# Fitting a helical minibinder to a DUF4402 domain

A valine on one of the target's strands lies where side chains from two binder helices converge, flanked by glycine, threonine and aspartate residues. The target is a DUF4402 domain-containing protein from Myxococcota, and its partner is a 91-residue minibinder.

Target sequence: MGLDASIGKSLTLGFAGFNAASSANIPPQMTVGVDTGTLLITGQVDQGASANKGMRLRVGMVGYSDGVVVLDDENIEITYDTDLDPTTQPYLVLSLKNIPTGTLEGTLVGTYHMTGDIVGDATVNLTFAGTLQADGAGVSRVPGSTTVTGTAVSGEGTYDVNLTL

Starting binder: MLTKEEMETLMVEYFMKFDYKFYEEWEKNKTEELKELYRAVNKFGEQALQIFRENPEDALEIYEKFMESMEELKKEGLPNFDFEEALKRLQ

In silico complex, binder last:
């Protein structure tokens, strides 16, 4: 799907925000699309001494495009945006256990607005599972360990998502 | 009196509203010239936030200069705004 690269970026920014947080609210994590636009991760994370911590994050996009992708043997480009209000943005929830070398589980549920070669809404319902590694004083995902499964539903139909990140 | 966290949040909120406004303008007339200007806006926001974070001892000064640059960009428009000079002022 045109969102594949952004899913990985969202997870990476989520971990960056988690590692940078000095309070429940993460410092906003912002990056640009490959082609255009902005991806923003905001939200809250658990604090304290526990080795088990959650993240409750929102995915914001403005004019976001990772460029041309191949879908069904066609070159297409889709530009994505979400609402500016975090309460209606896609909701990224992660549960980390046995930090720093344990596991992550989570979900991403919400709606992205599409323009460009496809116009309309894409609603995702994704599940994550993966493993953690120590990363300096913080934690990151073991590369290649995170499975992403679920669906993306739009006017074009239902697309099964099955990625490994 | 703003904390560093409050300044950071306000920078991002102000930038995202502006970013959305320019995205709407590009959507109305999708030219390559406007696309390139939009990319420059996106890059400016990302780099300004990075400079703010990397220089906590100067946070208030960087915040104020960022807000001044955003107001100048809003007033003058994309074709007349010098993003490289604006980034220099933050550093």
């Amino acid at each position: 799907m045109g969102l594949d690269a952004s899913i990985g970026k969202s997870l990476t920014l989520g971990f960056a925000g988690f590692n940078a947080a000095s309070s429940a609210n993460i410092p906003p994590q912002m990056t640009v699309g490959v082609d255009t636009g902005t991806l923003l991760i905001t939200g809250q994370v658990d604090q304290g001494a526990s080795a088990n911590k959650g993240m409750r994050l929102r995915v914001g996009m403005v004019g976001y495009s990772d460029g041309v992708v191949v879908l069904d043997d066609e070159n297409i480009e889709i530009t994505y945006d979400t609402d500016l209000d975090p309460t209606t943005q896609p909701y990224l929830v992660l549960s980390l256990k046995n930090i720093p070398t344990g596991t992550l589980e989570g979900t991403l549920v919400g709606t992205y607005h599409m323009t460009g070669d496809i116009v309309g809404d894409a609603t995702v319902n994704l599940t994550f599972a993966g493993t953690l590694q120590a990363d300096g004083a913080g934690v990151s995902r073991v590369p290649g360990s995170t499975t992403v499964t679920g669906t993306a539903v739009s006017g074009e139909g239902t697309y099964d998502v099955n990625l490994t990140l | 009196m703003l904390t560093k966290e409050e300044m950071e949040t306000l920078m991002v909120e102000y930038f995202m509203k502006f970013d959305y406004k320019f995205y709407e303008e590009w959507e109305k007339n999708k030219t390559e010239e406007l696309k390139e200007l939009y990319r420059a806006v996106n890059k400016f926001g990302e780099q300004a936030l990075q400079i703010f974070r990397e220089n906590p001892e100067d946070a208030l000064e960087i915040y104020e200069k960022f807000m001044e640059s955003m107001e100048e960009l809003k007033k003058e428009g994309l074709p007349n705004f010098d993003f490289e000079e604006a980034l220099k002022r933050l550093q």

Every structure and outcome here is computed, with no experimental confirmation. Each variant is built on, and compared with, the reference, meaning the best design so far. Mutated positions always belong to the binder.

## The two contacting helices

Q: What happens with Y to Q at position 23 and R to E at position 53?

A: The variant ranks far lower. Y23 lies against target V62, G63, T79 and D81 and hydrogen-bonds to D81 and T115, whereas glutamine reaches only V62 and G63. E53 loses arginine's hydrogen bond to the target's P28 backbone. Either loss could matter.

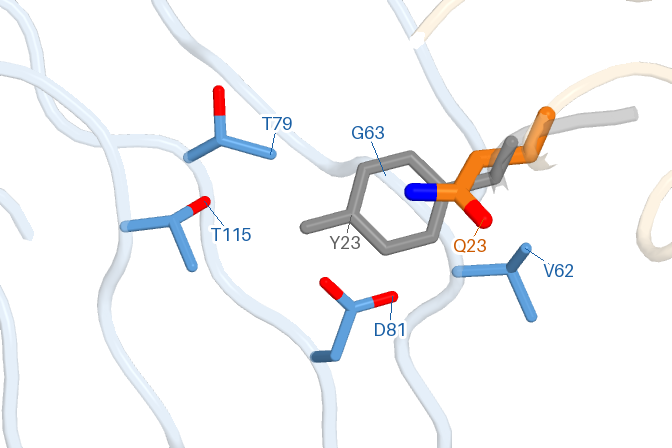
Y to Q at position 23 near target V62, T79 and D81, with the old side chain gray, the new one orange and target residues blue. Only one of the repeated predictions is pictured each time, with dashes for its possible hydrogen bonds; the description keeps to bonds found in a majority of the models.

Q: How do G to F at position 45 and E to F at position 46 fare?

A: They underperform badly in silico, leaving no reliable placement for the binder. In the reference, G45 grazes target M30, while E46 hydrogen-bonds to target T31 and the V32 backbone. Two bulky rings may crowd this strand.

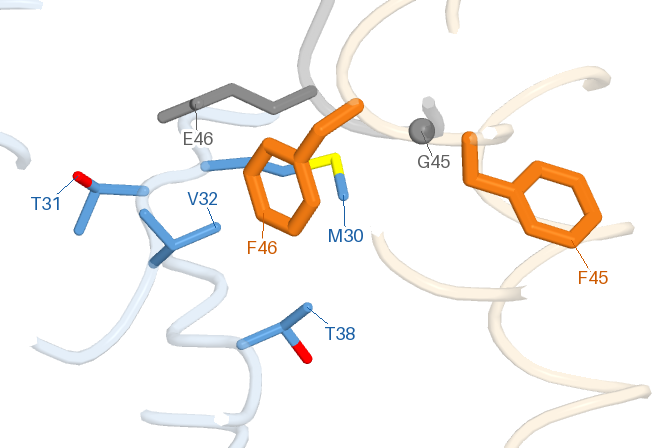
G to F at position 45 and E to F at position 46, beside target M30, T31 and V32.

Q: What about E to K at position 8, Y to H at position 23 and K to M at position 35?

A: Predicted binding is greatly reduced, and the arrangement becomes uncertain. E8 originally rests on target P28. Histidine offers a smaller, more polar ring than Y23, and uncharged methionine cannot reproduce K35's salt bridge to target D35.

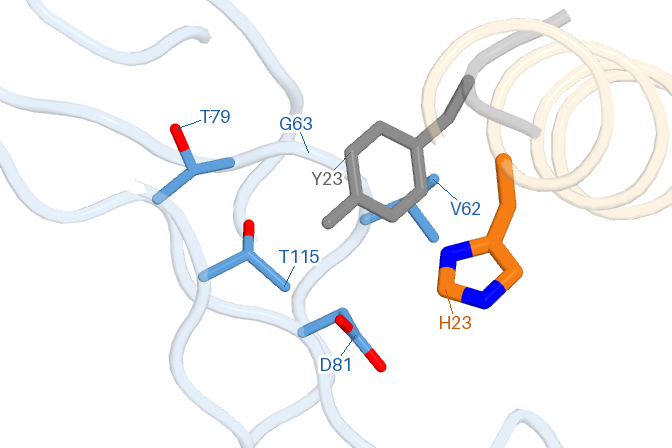
Y to H at position 23, overlaid on the reference pose near target V62, T79 and D81.

Q: Suppose we combine E to I at position 8, M to Q at position 16 and K to Y at position 35?

A: The ranking falls steeply, with no dependable docking. Besides altering the contact with target P28 and removing the charge facing target D35, this puts a polar amide where M16 nestles against target T38, L40 and V62, a plausibly poor match for that largely nonpolar patch.

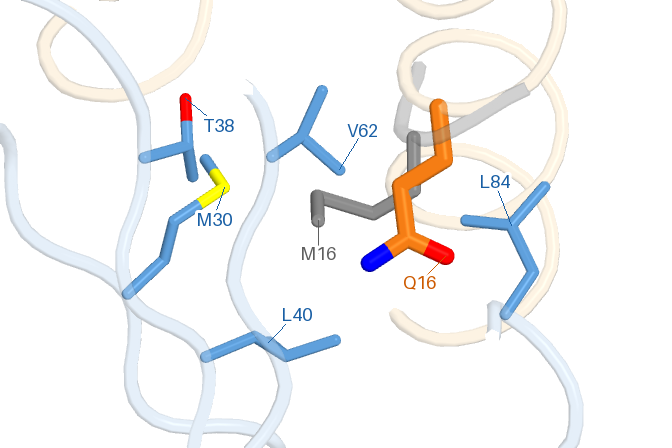
M to Q at position 16, overlaid on the reference pose near target T38, L40 and V62.

## The target's loop from D35 to G37 and its neighbours

Q: What follows from R to L at position 39 and E to D at position 46?

A: Predicted affinity is much lower, and the binder's position is unresolved. R39 engages both the charge and the backbone of target D35, which leucine's side chain cannot do. Aspartate may also fall short of E46's target partners, T31 and V32.

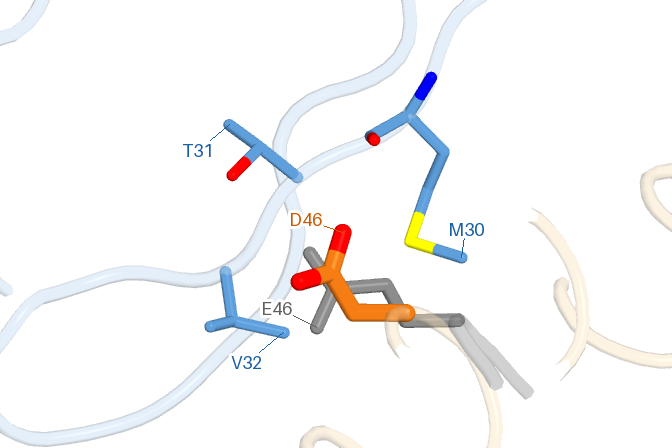
E to D at position 46, beside target M30, T31 and V32.

Q: And E to D at position 27 with K to E at position 35?

A: This pair ranks far below the reference. The shorter D27 loses the hydrogen bond to target T115. E35 replaces a salt bridge with a negative charge close to target D35, probably causing repulsion.

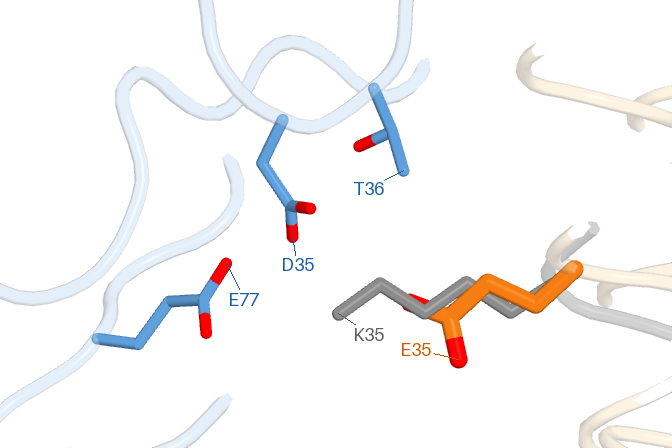
K to E at position 35, near target D35 and T36.

Q: Where do Y to N at position 38 and L to I at position 49 leave us?

A: Far behind in silico, without a trustworthy model of the complex. Y38 covers target T36, G37 and G63 and hydrogen-bonds to the V62 backbone; asparagine probably cannot span that surface. Isoleucine also reshapes the side chain that meets target M30.

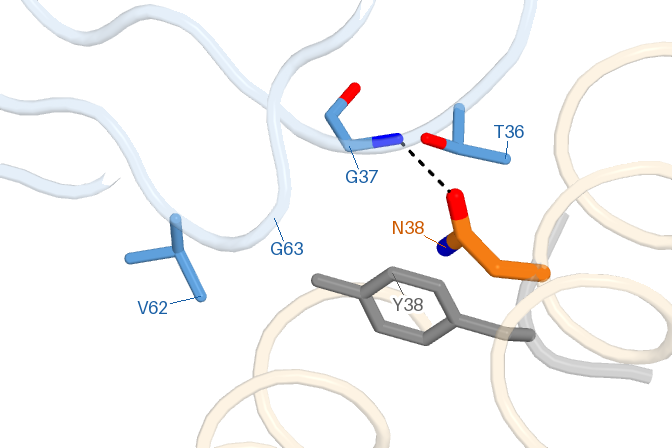
Y to N at position 38, near target T36, G37, V62 and G63.

Q: What comes of E to S at position 5 and Y to V at position 38?

A: Predicted binding is sharply reduced. Position 5 only brushes the target before and after, but V38 keeps none of tyrosine's steady contacts. Glycines leave backbone exposed for a flat ring to lie on, so the short valine is the likelier cause.

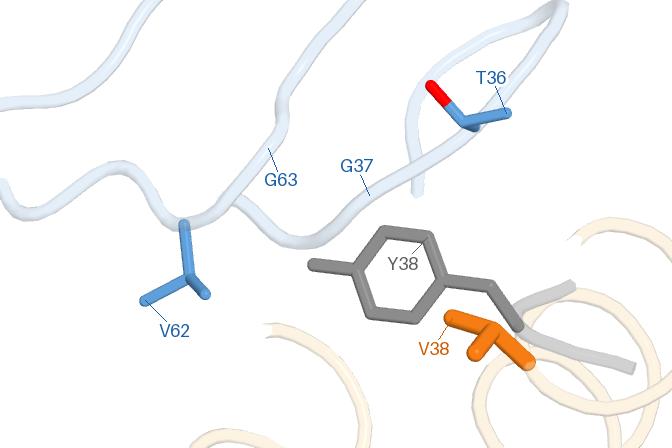
Y to V at position 38, near target T36, G37, V62 and G63.

## The surface around target V62 and D81

Q: What is the effect of Y to F at position 23 and Y to F at position 38?

A: The variant outperforms the reference in silico and replaces it. Both rings keep their packing and lose their hydrogen bonds, with F38 now lying against target V62 as well. Binder V12 also gains contact with target M30. The rings apparently matter more than the hydroxyls, which may not repay the cost of shedding water, though neither mutation is tested alone.

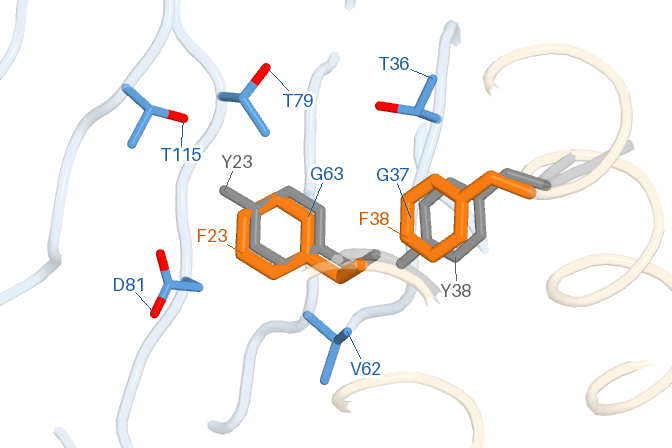
Y to F at positions 23 and 38, with target T36, G37, V62, G63, T79 and D81.

Q: How about V to L at position 12, F to A at position 23 and E to D at position 27?

A: Predicted affinity drops a long way. L12 keeps target P28 but loses M30 and L40. A23 merely skims target V62 and G63, and D27 gives up the hydrogen bond to target T115. All three sites lose contact, so blame cannot be assigned.

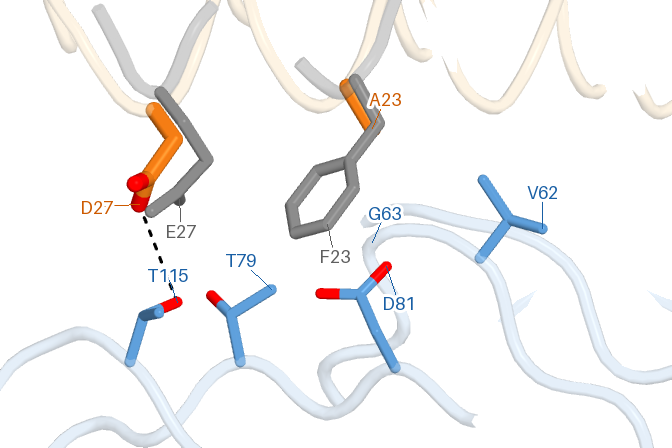
F to A at position 23 and E to D at position 27, near target V62, G63 and T115.

Q: What do Y to R at position 20, V to L at position 41 and R to Q at position 53 do?

A: They rank higher, and all three enter the new reference. R20 preserves tyrosine's packing on target V62, D81 and L84, adding a salt bridge to D81 and a hydrogen bond to the T82 backbone. Q53 retains the bond to the target's P28 backbone, and position 41 makes no lasting contact either way.

Elsewhere, binder E5 gains a hydrogen bond to target N25, while E46 loses one to the target's V32 backbone. Arginine's long stem and charged tip offer a plausible explanation for the gain, but its contribution is not isolated.

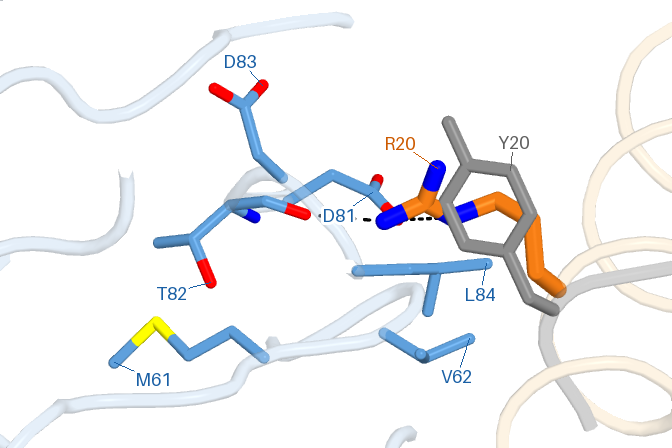
Y to R at position 20, near target V62, D81, T82 and L84.

## Across the interface and beyond its rim

Q: What changes with L to K at position 10, N to S at position 42 and D to K at position 58?

A: Predicted binding is essentially unchanged, so the reference stays. Positions 10 and 58 remain off the interface. S42 loses asparagine's hydrogen bond to the target's G37 backbone but still touches G37 and bonds to target T38, which seems sufficient.

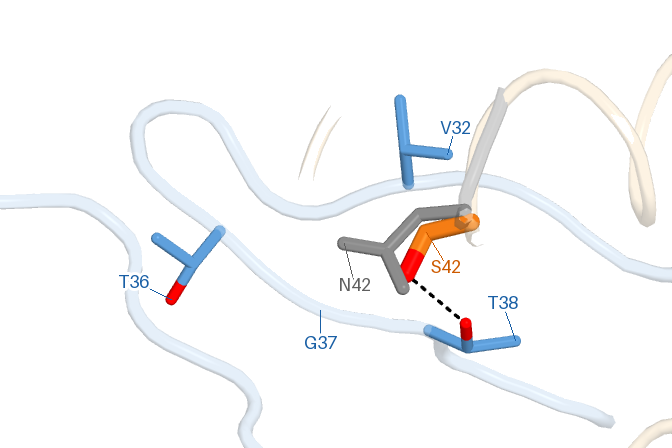
N to S at position 42, near target G37 and T38.

Q: How does the design respond to R to E at position 20 and L to A at position 49?

A: It underperforms heavily in silico and has no convincing bound arrangement. Glutamate would put a like charge near R20's partner, target D81. Alanine removes most of the side chain that leans on target P28 and M30.

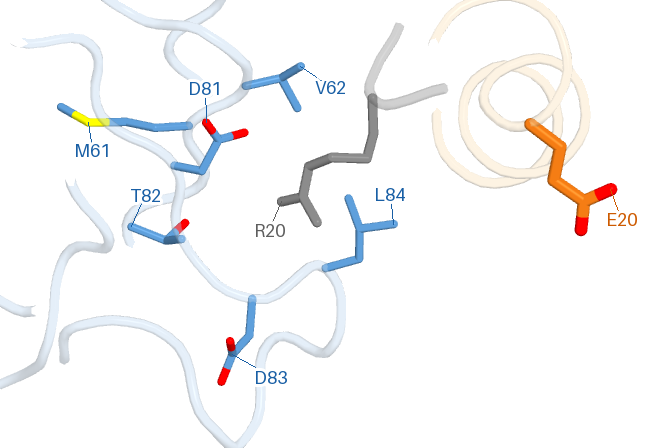
R to E at position 20, overlaid on the reference pose near target V62, D81 and T82.

Q: And with E to T at position 13 and F to V at position 81?

A: It ranks much lower. Neither position contacts the target steadily, before or after, so direct contacts do not explain this. Binder E27 and N42 lose their hydrogen bonds to target T115 and T38, perhaps because the mutations disturb the binder's own fold.

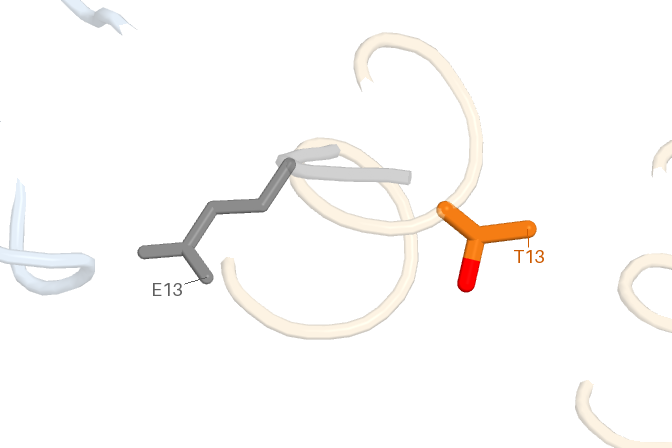
E to T at position 13, with the old binder overlaid on the new pose and no target residue close enough to draw.

Q: What about Q to K at position 50 and E to D at position 61?

A: The ranking is about level, and neither is adopted. Both positions stay clear of the target. Binder N42 loses its bond to the target's G37 backbone, again at no evident cost.

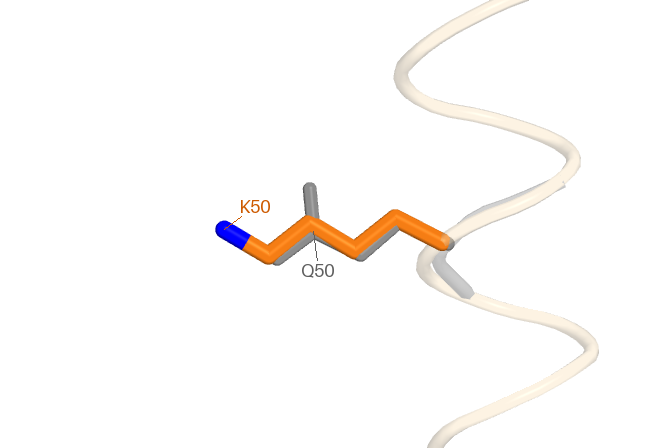
Q to K at position 50, with no target residue close enough to draw.

Q: What results from F to T at position 23, W to R at position 26 and G to M at position 45?

A: Predicted affinity is far lower. T23 abandons the ring's contacts with target G63, T79 and D81, and R26 loses tryptophan's hold on target T36. M45, like glycine, only grazes target M30. Lost aromatic packing is a likely cause.

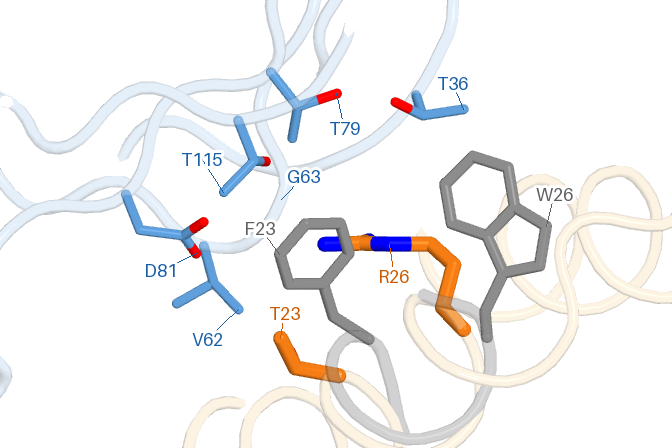
F to T at position 23 and W to R at position 26, near target T36, G63 and T79.

Q: How do E to N at position 5, R to Q at position 39 and E to Y at position 46 compare?

A: They perform about equally in silico, and the reference stands. N5 loses the hydrogen bond to target N25. Q39 gives up the salt bridge but hydrogen-bonds to target D35's side chain and backbone. Y46 trades a hydrogen bond for broader packing across target M30, T31 and V32. A ring can therefore fit at 46, casting suspicion on F45 in the earlier double phenylalanine variant.

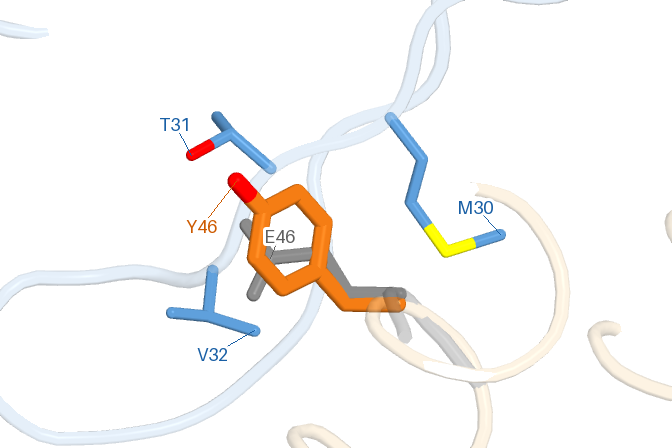
E to Y at position 46, beside target M30, T31 and V32.

## What this target wants

The best design ranks above the start and has a confidently predicted interface. It carries R20, F23, F38, L41 and Q53.

Final binder: MLTKEEMETLMVEYFMKFDRKFFEEWEKNKTEELKELFRALNKFGEQALQIFQENPEDALEIYEKFMESMEELKKEGLPNFDFEEALKRLQ

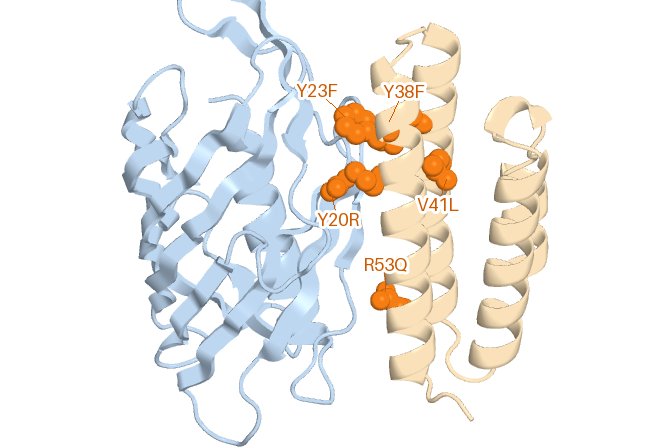
The whole final complex, with the target pale blue, the binder pale orange and the side chains that differ from the start as orange spheres.

The predictions favor phenylalanine at binder positions 23 and 38, covering the target around G63, with T79 on one side and T36 and G37 on the other. They favor arginine at 20 facing target D81, lysine at 35 facing target D35, and a hydrogen-bond donor such as arginine or glutamine at 39. The best design also keeps nonpolar V12, F15, M16 and L49 against the target's P28, M30 and L40 patch, W26 on target T36, and E27 reaching target T115.

Binder positions 5, 42 and 46 accept some substitutions. The predictions argue against smaller side chains at 23 and 38, acids facing target D35 or D81, and probably bulk at 45 or a shortened side chain at 27. Even residues away from the interface call for care. Because every variant combines mutations, these single-position preferences remain inferences.